User: The target is the phosphoribosyltransferase domain of a competence protein F homolog from Geomicrobium: MCLDCVRWEKSTYWSNKLSRNVSLLSYNNWAQDFVARFKFRRDVVLAKAFEQELKRMYARNFNQHLIVPIPLSEKRMIERGFNQSEVIARCIRTNITDVLIRVIHEEKTSKKLRWQRVAGRSRPFEVTDRKSVMLKNVVLVDDIYTTGATVRKAATVLLEAGATSVSSMTLFRS

The starting antibody Fv, numbered sequentially along each chain, is: VH: QVQLVQSGPEVKKPGTSMKISCKASGFTFSNYISQWVRQARGQRLEWIGWIFLSSGYTNYAQKFQERVTITRDMSTSTAYMELSSLRSEDTAVYYCAASHRNSGGFDYWGQGTLVTVSS VL: DIQMTQSPSSLSASVGDRVTITCRASQSIDVVLNWYQQKPGRAPKLLIYAAAILKSGVPSRFSGSGSGTDFTLTISSLQPEDFATYYCQQNYKGTWTFGQGTKLEIK

Predicted structure:
Amino acid sequence: MCLDCVRWEKSTYWSNKLSRNVSLLSYNNWAQDFVARFKFRRDVVLAKAFEQELKRMYARNFNQHLIVPIPLSEKRMIERGFNQSEVIARCIRTNITDVLIRVIHEEKTSKKLRWQRVAGRSRPFEVTDRKSVMLKNVVLVDDIYTTGATVRKAATVLLEAGATSVSSMTLFRS
Amino acid sequence: QVQLVQSGPEVKKPGTSMKISCKASGFTFSNYISQWVRQARGQRLEWIGWIFLSSGYTNYAQKFQERVTITRDMSTSTAYMELSSLRSEDTAVYYCAASHRNSGGFDYWGQGTLVTVSS
Amino acid sequence: DIQMTQSPSSLSASVGDRVTITCRASQSIDVVLNWYQQKPGRAPKLLIYAAAILKSGVPSRFSGSGSGTDFTLTISSLQPEDFATYYCQQNYKGTWTFGQGTKLEIK
Repeated sequence: MCLDCVRWEKSTYWSNKLSRNVSLLSYNNWAQDFVARFKFRRDVVLAKAFEQELKRMYARNFNQHLIVPIPLSEKRMIERGFNQSEVIARCIRTNITDVLIRVIHEEKTSKKLRWQRVAGRSRPFEVTDRKSVMLKNVVLVDDIYTTGATVRKAATVLLEAGATSVSSMTLFRS
Repeated sequence: QVQLVQSGPEVKKPGTSMKISCKASGFTFSNYISQWVRQARGQRLEWIGWIFLSSGYTNYAQKFQERVTITRDMSTSTAYMELSSLRSEDTAVYYCAASHRNSGGFDYWGQGTLVTVSS
Repeated sequence: DIQMTQSPSSLSASVGDRVTITCRASQSIDVVLNWYQQKPGRAPKLLIYAAAILKSGVPSRFSGSGSGTDFTLTISSLQPEDFATYYCQQNYKGTWTFGQGTKLEIK
């Protein structure tokens, strides 16, 4: 299987929160085998290898959108040392809008907050600069799209901050 | 414009403590990690520790664990590093730096604070 | 802690030369390797993070590569402003260390 066999994912439409998602690669057995053969870190190496395809996908689908990477939690950032979504975003454009943080709720939180997590209503993100996203079209960048839950939660807080629309762009889709 | 402005040079006696302030402007304070690094004359850069400015969560290099405290004041956008039980080998230029919590590098650096420890 | 060893410790070169500096980690650090430039009396300046990603505003003559234990910084055509000391730094899993530096001098 060649590298150009996986180019586009069909758009996924989200009527209330996420306008659409576009992914560069399907995370199938071929993609997994390719990554294993090179024995490099997967997302950074692949992002650089597909830099031109990522730029074209952005220009075709999300031209002039603010690029907002999905943040890591503090714990994950300590463990990893860099944010893969930020690296992918930087491969698209040197100027990105890094305005999301992943909020750590204290483990001593009330039963109400635990209930919200069980009910699927957790709000793991905050927008740290509302003015920068007000009335703007935003594309979220993440490494992989699965159910869309992460990007929908991020889109919710961006729309509440005054963004006109929120879409997503990922390296992989499973 | 992003700035990190550190407090001025200090001359200290062995066994005392020193505390350096680092006032930030030009960025949303809670988006950043305050990093602390020192460099003795002719030596390599040495990482001391960091604090996540949003949560106050800290981590220190093992060498400094028993002597260092890093804190922040959200209302003044200022981070502090205090080193106790000073020794002559603690003589160095101390830097604060800021890294965006979503990236891996030290994007912005203060001007440095010379701390001289001598009897 | 993870030890970072740079090579060479010093290097003389002329404007226009291609320069390569290496950094070896004592154990695998994946791609969690940053490069800094420091001029005398000044704070370091970030050039490259995640082994290969240029910081915004850094000239394209700078490039980084490597993963695991072996990393390189390359300056494709040396300019007068590039004479400085260069440091690698790892921040893998919350333990952060710098290399000893490579001083790049004018020939």

Model: Every structure and change in binding described here is a prediction, not a measurement.

User: After heavy-chain R101M and N102I, does the antibody attach better?

Model: No, it is predicted to attach far less well. Originally, heavy-chain Arg101 forms a salt bridge with target Glu74, while heavy-chain Asn102 hydrogen-bonds to target Asp98 and the Leu100 backbone. Hydrophobic replacements cannot supply those bonds, which may be why no reliable complex emerges. The starting sequence remains the working design.

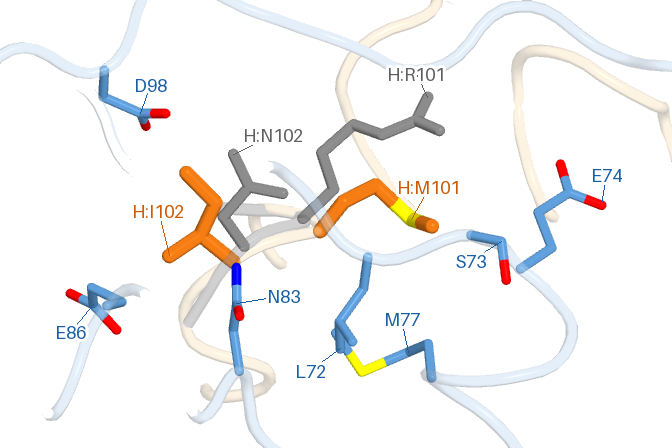
Heavy-chain R101M and N102I near target Glu74 and Asp98, with old side chains gray, new ones orange and target residues blue. Throughout, dashed lines are the polar contacts of just the one model drawn; the text goes by what most predictions agree on, which may be fewer bonds.

User: Do heavy-chain W50V and N102I weaken binding?

Model: Yes, predicted binding falls sharply, and the antibody's placement is uncertain. Heavy-chain Asn102 again loses its amide, and valine may be too short to reach target Ile78 as heavy-chain Trp50 does. N102I is a shared suspect, though neither design isolates it.

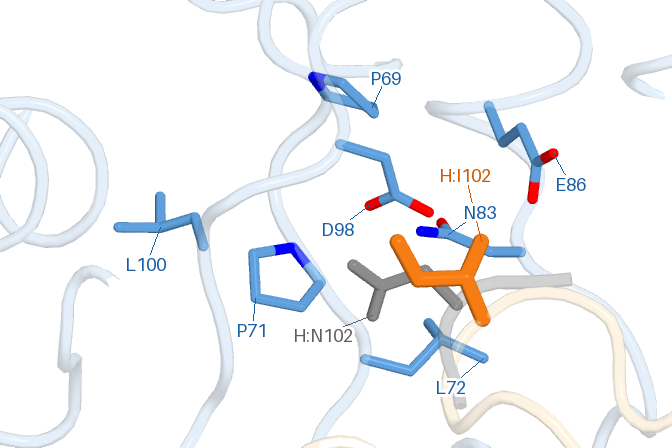
Heavy-chain N102I beside target Pro71, Asp98 and Leu100.

User: Would heavy-chain F52N and Y57F with light-chain I53V bind any differently?

Model: Yes, far more weakly, by prediction. Heavy-chain Phe52 and Tyr57 both rest against target Ile78, and light-chain Ile53 against target Lys48 and Val87. Trimming this nonpolar surface could be costly, but there is no dependable structure to show it.

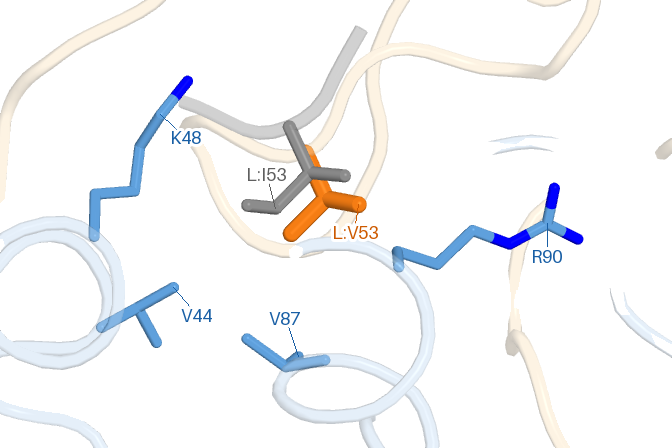
Light-chain I53V near target Lys48, Val87 and Arg90.

User: How do heavy-chain T28K, Y57P and S103T affect the thermodynamic favorability of binding?

Model: It is computed to stay about the same, so the edits are not kept. Heavy-chain Lys28 gains a hydrogen bond to the target's Thr128 backbone and heavy-chain Thr103 meets target Glu86, while the proline gives up tyrosine's contact with target Ile78. These changes may cancel, or each may matter little.

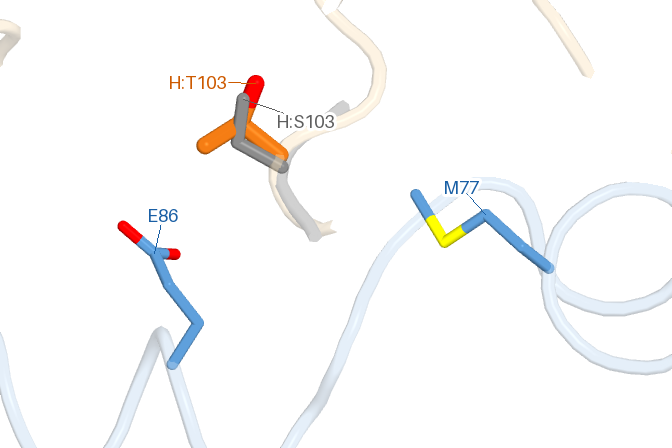
Heavy-chain S103T beside target Met77 and Glu86.

User: Are heavy-chain N31L and Y57I with light-chain Y92H likely to harm binding?

Model: No, they are predicted to help, and this becomes the working design. Heavy-chain Leu31 lies against target Thr128 without asparagine's hydrogen bond, heavy-chain Ile57 only grazes target Glu74, and light-chain residue 92 makes no lasting contact either way. Light-chain Asn91 also loses its bond to target Gly81, so the contacts do not explain the gain.

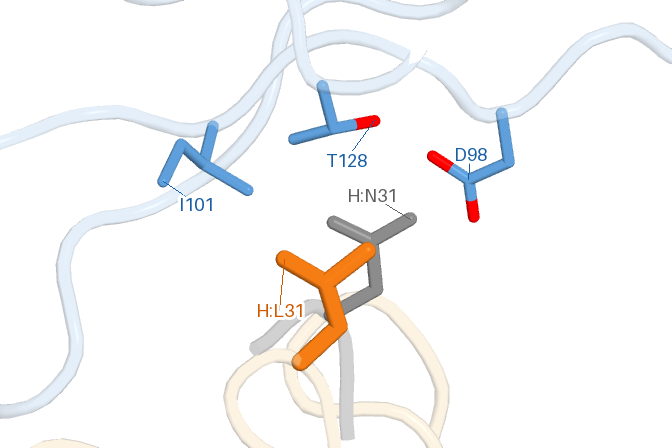
Heavy-chain N31L near target Ile101 and Thr128.

User: Does attachment improve with heavy-chain S55H and light-chain S28V, Y49K and A50R?

Model: No, modelled attachment is much poorer, with no trustworthy bound arrangement. In the working design, heavy-chain Ser55 hydrogen-bonds to target Glu74, and light-chain Tyr49 to target Glu86 and Arg90. Both hydroxyls go, and the two new positive charges may repel that arginine.

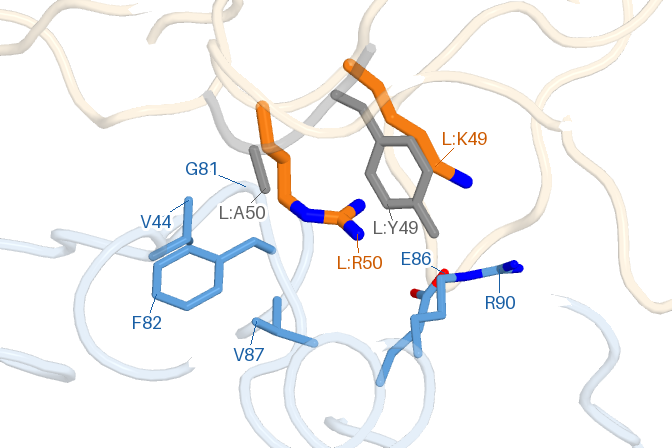
Light-chain Y49K and A50R near target Phe82, Glu86 and Arg90.

User: Does heavy-chain L31F with light-chain S56Y and N91R weaken binding?

Model: Yes, it is predicted to, although each new side chain touches more. Heavy-chain Phe31 adds target Ile101, light-chain Tyr56 reaches target Thr94 and Asn95, and light-chain Arg91 bonds to the backbone of target Ile78. However, light-chain Gly94 loses its own bond to that backbone, so the arginine may displace a better interaction.

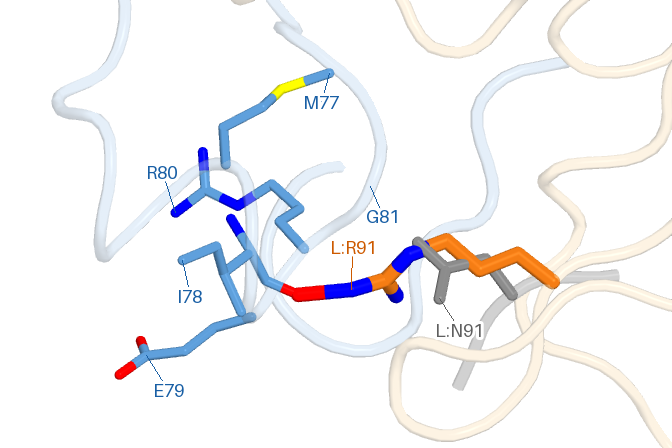
Light-chain N91R beside target Ile78 and Gly81.

User: Would heavy-chain L31F and R101G with light-chain V31P and G94D change binding?

Model: Yes, it is expected to be far weaker. R101G removes the salt bridge to target Glu74, while proline and aspartate could distort the light-chain loops that meet target Phe82 and Ile78. Without a credible complex, the cause stays open.

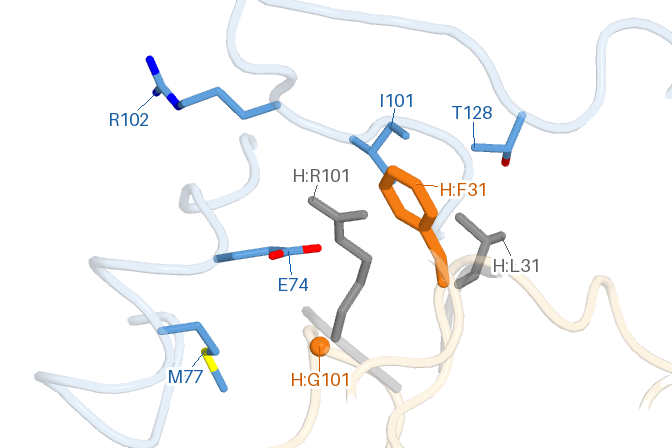
Heavy-chain L31F and R101G, laid onto the earlier design's pose, near target Glu74, Ile101 and Thr128.

User: What happens to the favorability of binding with heavy-chain F52V and light-chain A52G?

Model: It goes down in the prediction. Heavy-chain Phe52 spans target Glu74 and Ile78, whereas valine reaches only the glutamate, and heavy-chain Ser55 loses its hydrogen bond there. Light-chain residue 52 skims target Lys48 before and after, so the missing ring seems the likelier cause.

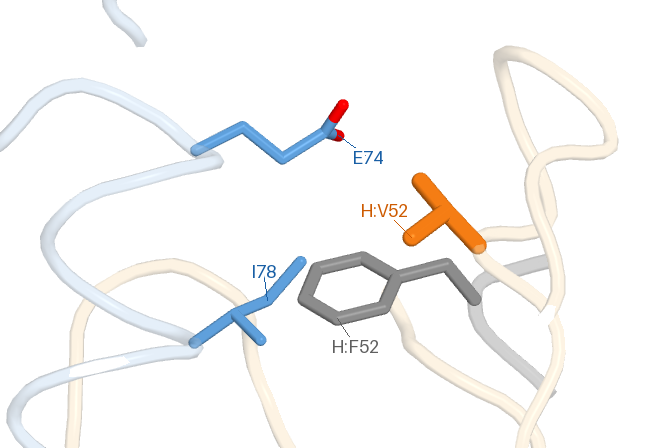
Heavy-chain F52V beside target Glu74 and Ile78.

User: Are heavy-chain F52R and I57S likely to be harmful?

Model: Yes, the predicted harm is large, and no clear binding mode emerges. Arginine might in principle pair with target Glu74, but it replaces the ring covering target Ile78. Heavy-chain Ile57 has little contact to lose, which again points toward that ring.

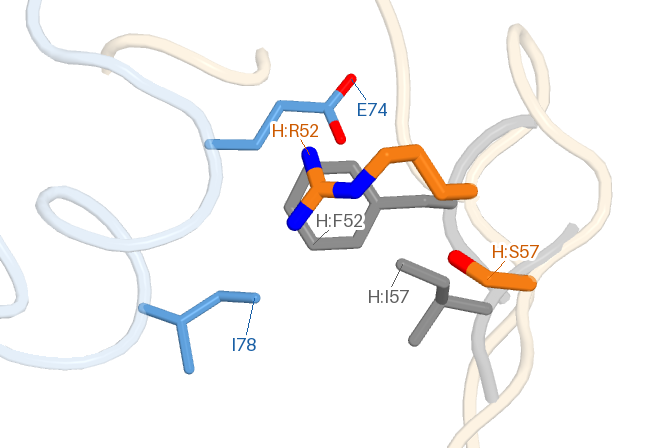
Heavy-chain F52R and I57S near target Glu74 and Ile78.

User: After heavy-chain R101N and light-chain D30W, V32M and N91Y, does the antibody attach better?

Model: No, it is computed to attach much less well and cannot be placed reliably. Asparagine lacks the charge that pairs heavy-chain Arg101 with target Glu74. The three larger light-chain residues may also crowd target Arg41, Gly81 and Phe82, which their predecessors adjoin.

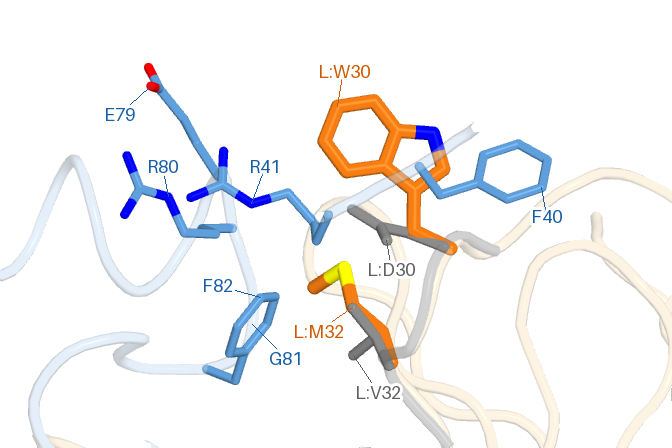
Light-chain D30W and V32M, laid onto the earlier design's pose, near target Arg41, Gly81 and Phe82.

User: Does heavy-chain S103D with light-chain Y49Q and K93Y weaken binding?

Model: Yes, modelled binding weakens. Heavy-chain Asp103 gains a salt bridge with target Arg90 but sits close to the like charge of target Glu86. Light-chain Gln49 loses tyrosine's hydrogen bonds to both, while light-chain residue 93 stays peripheral. A neutral hydroxyl, able to donate and accept bonds, may suit this mixed-charge pair better than an acid.

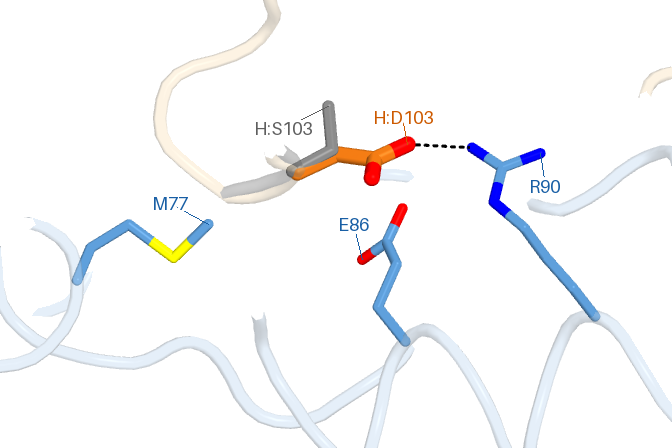
Heavy-chain S103D beside target Glu86 and Arg90.

User: Would heavy-chain S30R and light-chain I53M bind any differently from the working design?

Model: Yes, more strongly in the prediction, and both edits carry forward. Heavy-chain Arg30 forms a salt bridge with target Glu126, where serine has no stable contact. Light-chain Met53 keeps isoleucine's contacts with target Val87 and Arg90 and extends to target Cys91, while light-chain Ala50 settles against target Phe82. Either longer side chain could account for the gain.

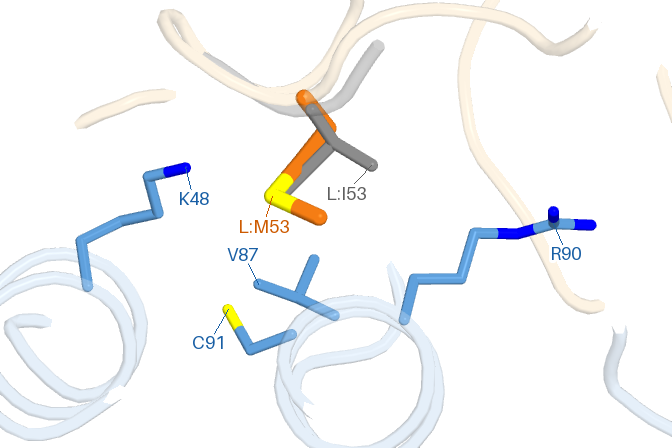
Light-chain I53M near target Val87, Arg90 and Cys91.

User: How is favorability affected by heavy-chain F52M with light-chain S56D, N91D and G94S?

Model: It is computed to drop steeply. Methionine still meets target Glu74 and Ile78, and light-chain Asp56 gains a salt bridge with target Arg90. But heavy-chain Ser55 loses its bond to target Glu74, and light-chain residue 91 loosens from target Gly81. An unpaired charge there may be costly, though the contacts hardly explain so large a drop.

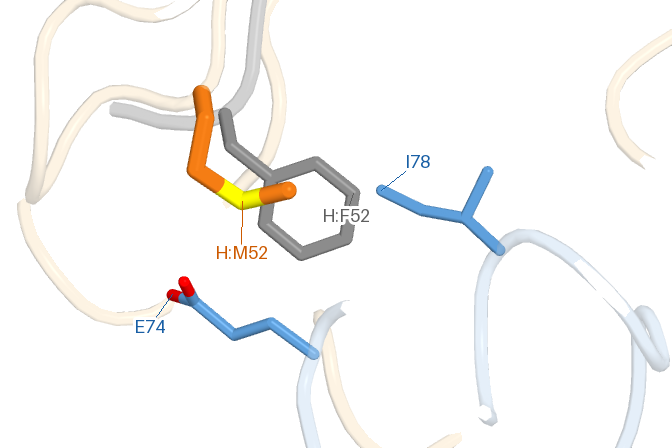
Heavy-chain F52M beside target Glu74 and Ile78.

User: Are heavy-chain F52N and H100R likely to hurt binding?

Model: Yes, they are predicted to hurt greatly. Heavy-chain Arg100 gains a salt bridge with target Asp98, and heavy-chain Asn52 a hydrogen bond to target Glu74. Yet the ring's packing is gone, and heavy-chain Ser54 and Ser55 both release that glutamate. Phenylalanine may help hold these serines in position.

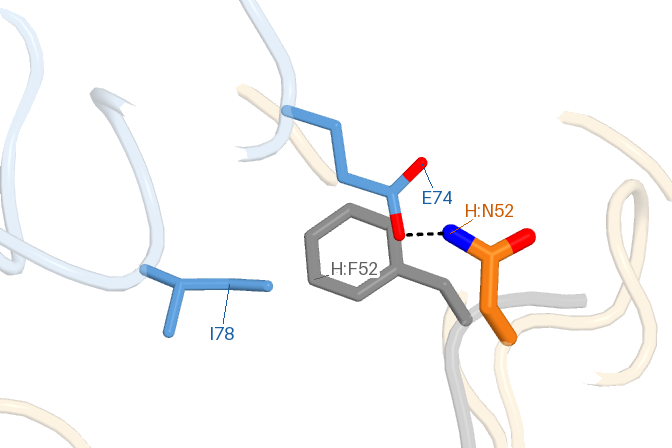
Heavy-chain F52N beside target Glu74 and Ile78.

User: Is attachment better after heavy-chain H100L with light-chain V31Y and A52Y?

Model: No, it is expected to be far worse. Light-chain Tyr31 spreads across target Arg42 to Val45 but gives up valine's contact with target Phe82, and the other new residues touch little. Heavy-chain Arg101 leaves target Ile101, and heavy-chain Asn102 swaps its bond to target Leu100 for one to target Asn83. The added bulk may shift the whole antibody.

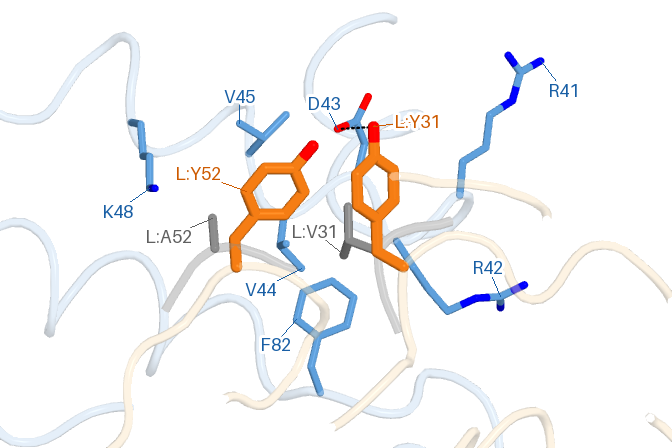
Light-chain V31Y and A52Y near target Asp43, Val44, Lys48 and Phe82.

User: Does heavy-chain L53N with light-chain V31A, V32A and W96Y weaken binding?

Model: No, predicted binding strengthens, and this becomes the working design. The alanines touch less than the valines, though light-chain Ala31 keeps target Phe82, and neither other new residue makes steady contact. Meanwhile, light-chain Asn91 and Lys93 gain hydrogen bonds to the target backbone at Gly81, Ile78 and Glu79. Smaller side chains may let that light-chain loop seat closer, but no single edit can be credited.

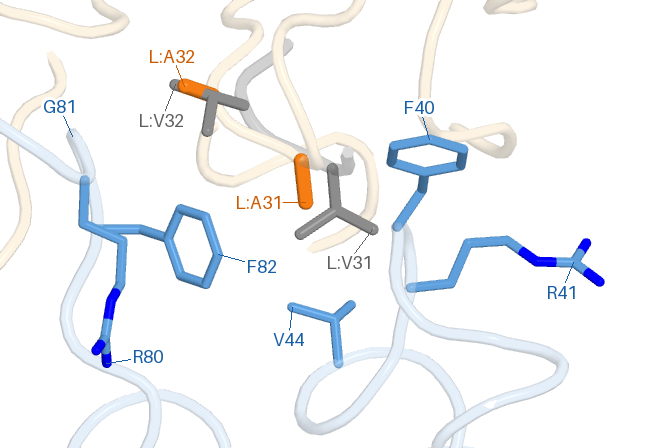
Light-chain V31A and V32A near target Val44, Gly81 and Phe82.

User: Which design is best overall?

Model: The working design, which is predicted to bind far better than the start. It carries heavy-chain S30R, N31L, L53N and Y57I, and light-chain V31A, V32A, I53M, Y92H and W96Y: VH: QVQLVQSGPEVKKPGTSMKISCKASGFTFRLYISQWVRQARGQRLEWIGWIFNSSGITNYAQKFQERVTITRDMSTSTAYMELSSLRSEDTAVYYCAASHRNSGGFDYWGQGTLVTVSS VL: DIQMTQSPSSLSASVGDRVTITCRASQSIDAALNWYQQKPGRAPKLLIYAAAMLKSGVPSRFSGSGSGTDFTLTISSLQPEDFATYYCQQNHKGTYTFGQGTKLEIK

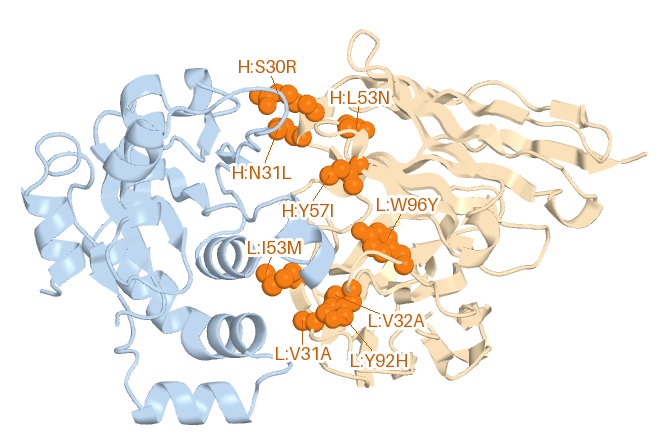
The final complex, with the target pale blue, the antibody pale orange and side chains that differ from the start as orange spheres.

User: What does this target want from a binder?

Model: On the heavy chain, the predictions favor Arg101, Ser54 and Ser55 giving charge and hydroxyls to the target's Glu74, and aromatic Trp50 and Phe52 covering its Ile78. Heavy-chain Asn102 supplies an amide for target Asp98 and Leu100, and heavy-chain Arg30 a positive charge for target Glu126.

On the light chain, they favor Tyr49 bridging the target's Glu86 and Arg90, a flexible hydrophobic residue at 53, small residues at 31, 32 and 50 around target Phe82, and residues 91 to 94 hydrogen-bonding to the target backbone at Ile78, Glu79 and Gly81.

Because the edits come in groups, these preferences are inferences. The predictions argue against replacing heavy-chain Phe52, Arg101 or Asn102 or light-chain Tyr49, and against bulk or charge at light-chain 91. A new salt bridge does not rescue predicted binding in the designs that give up those anchors.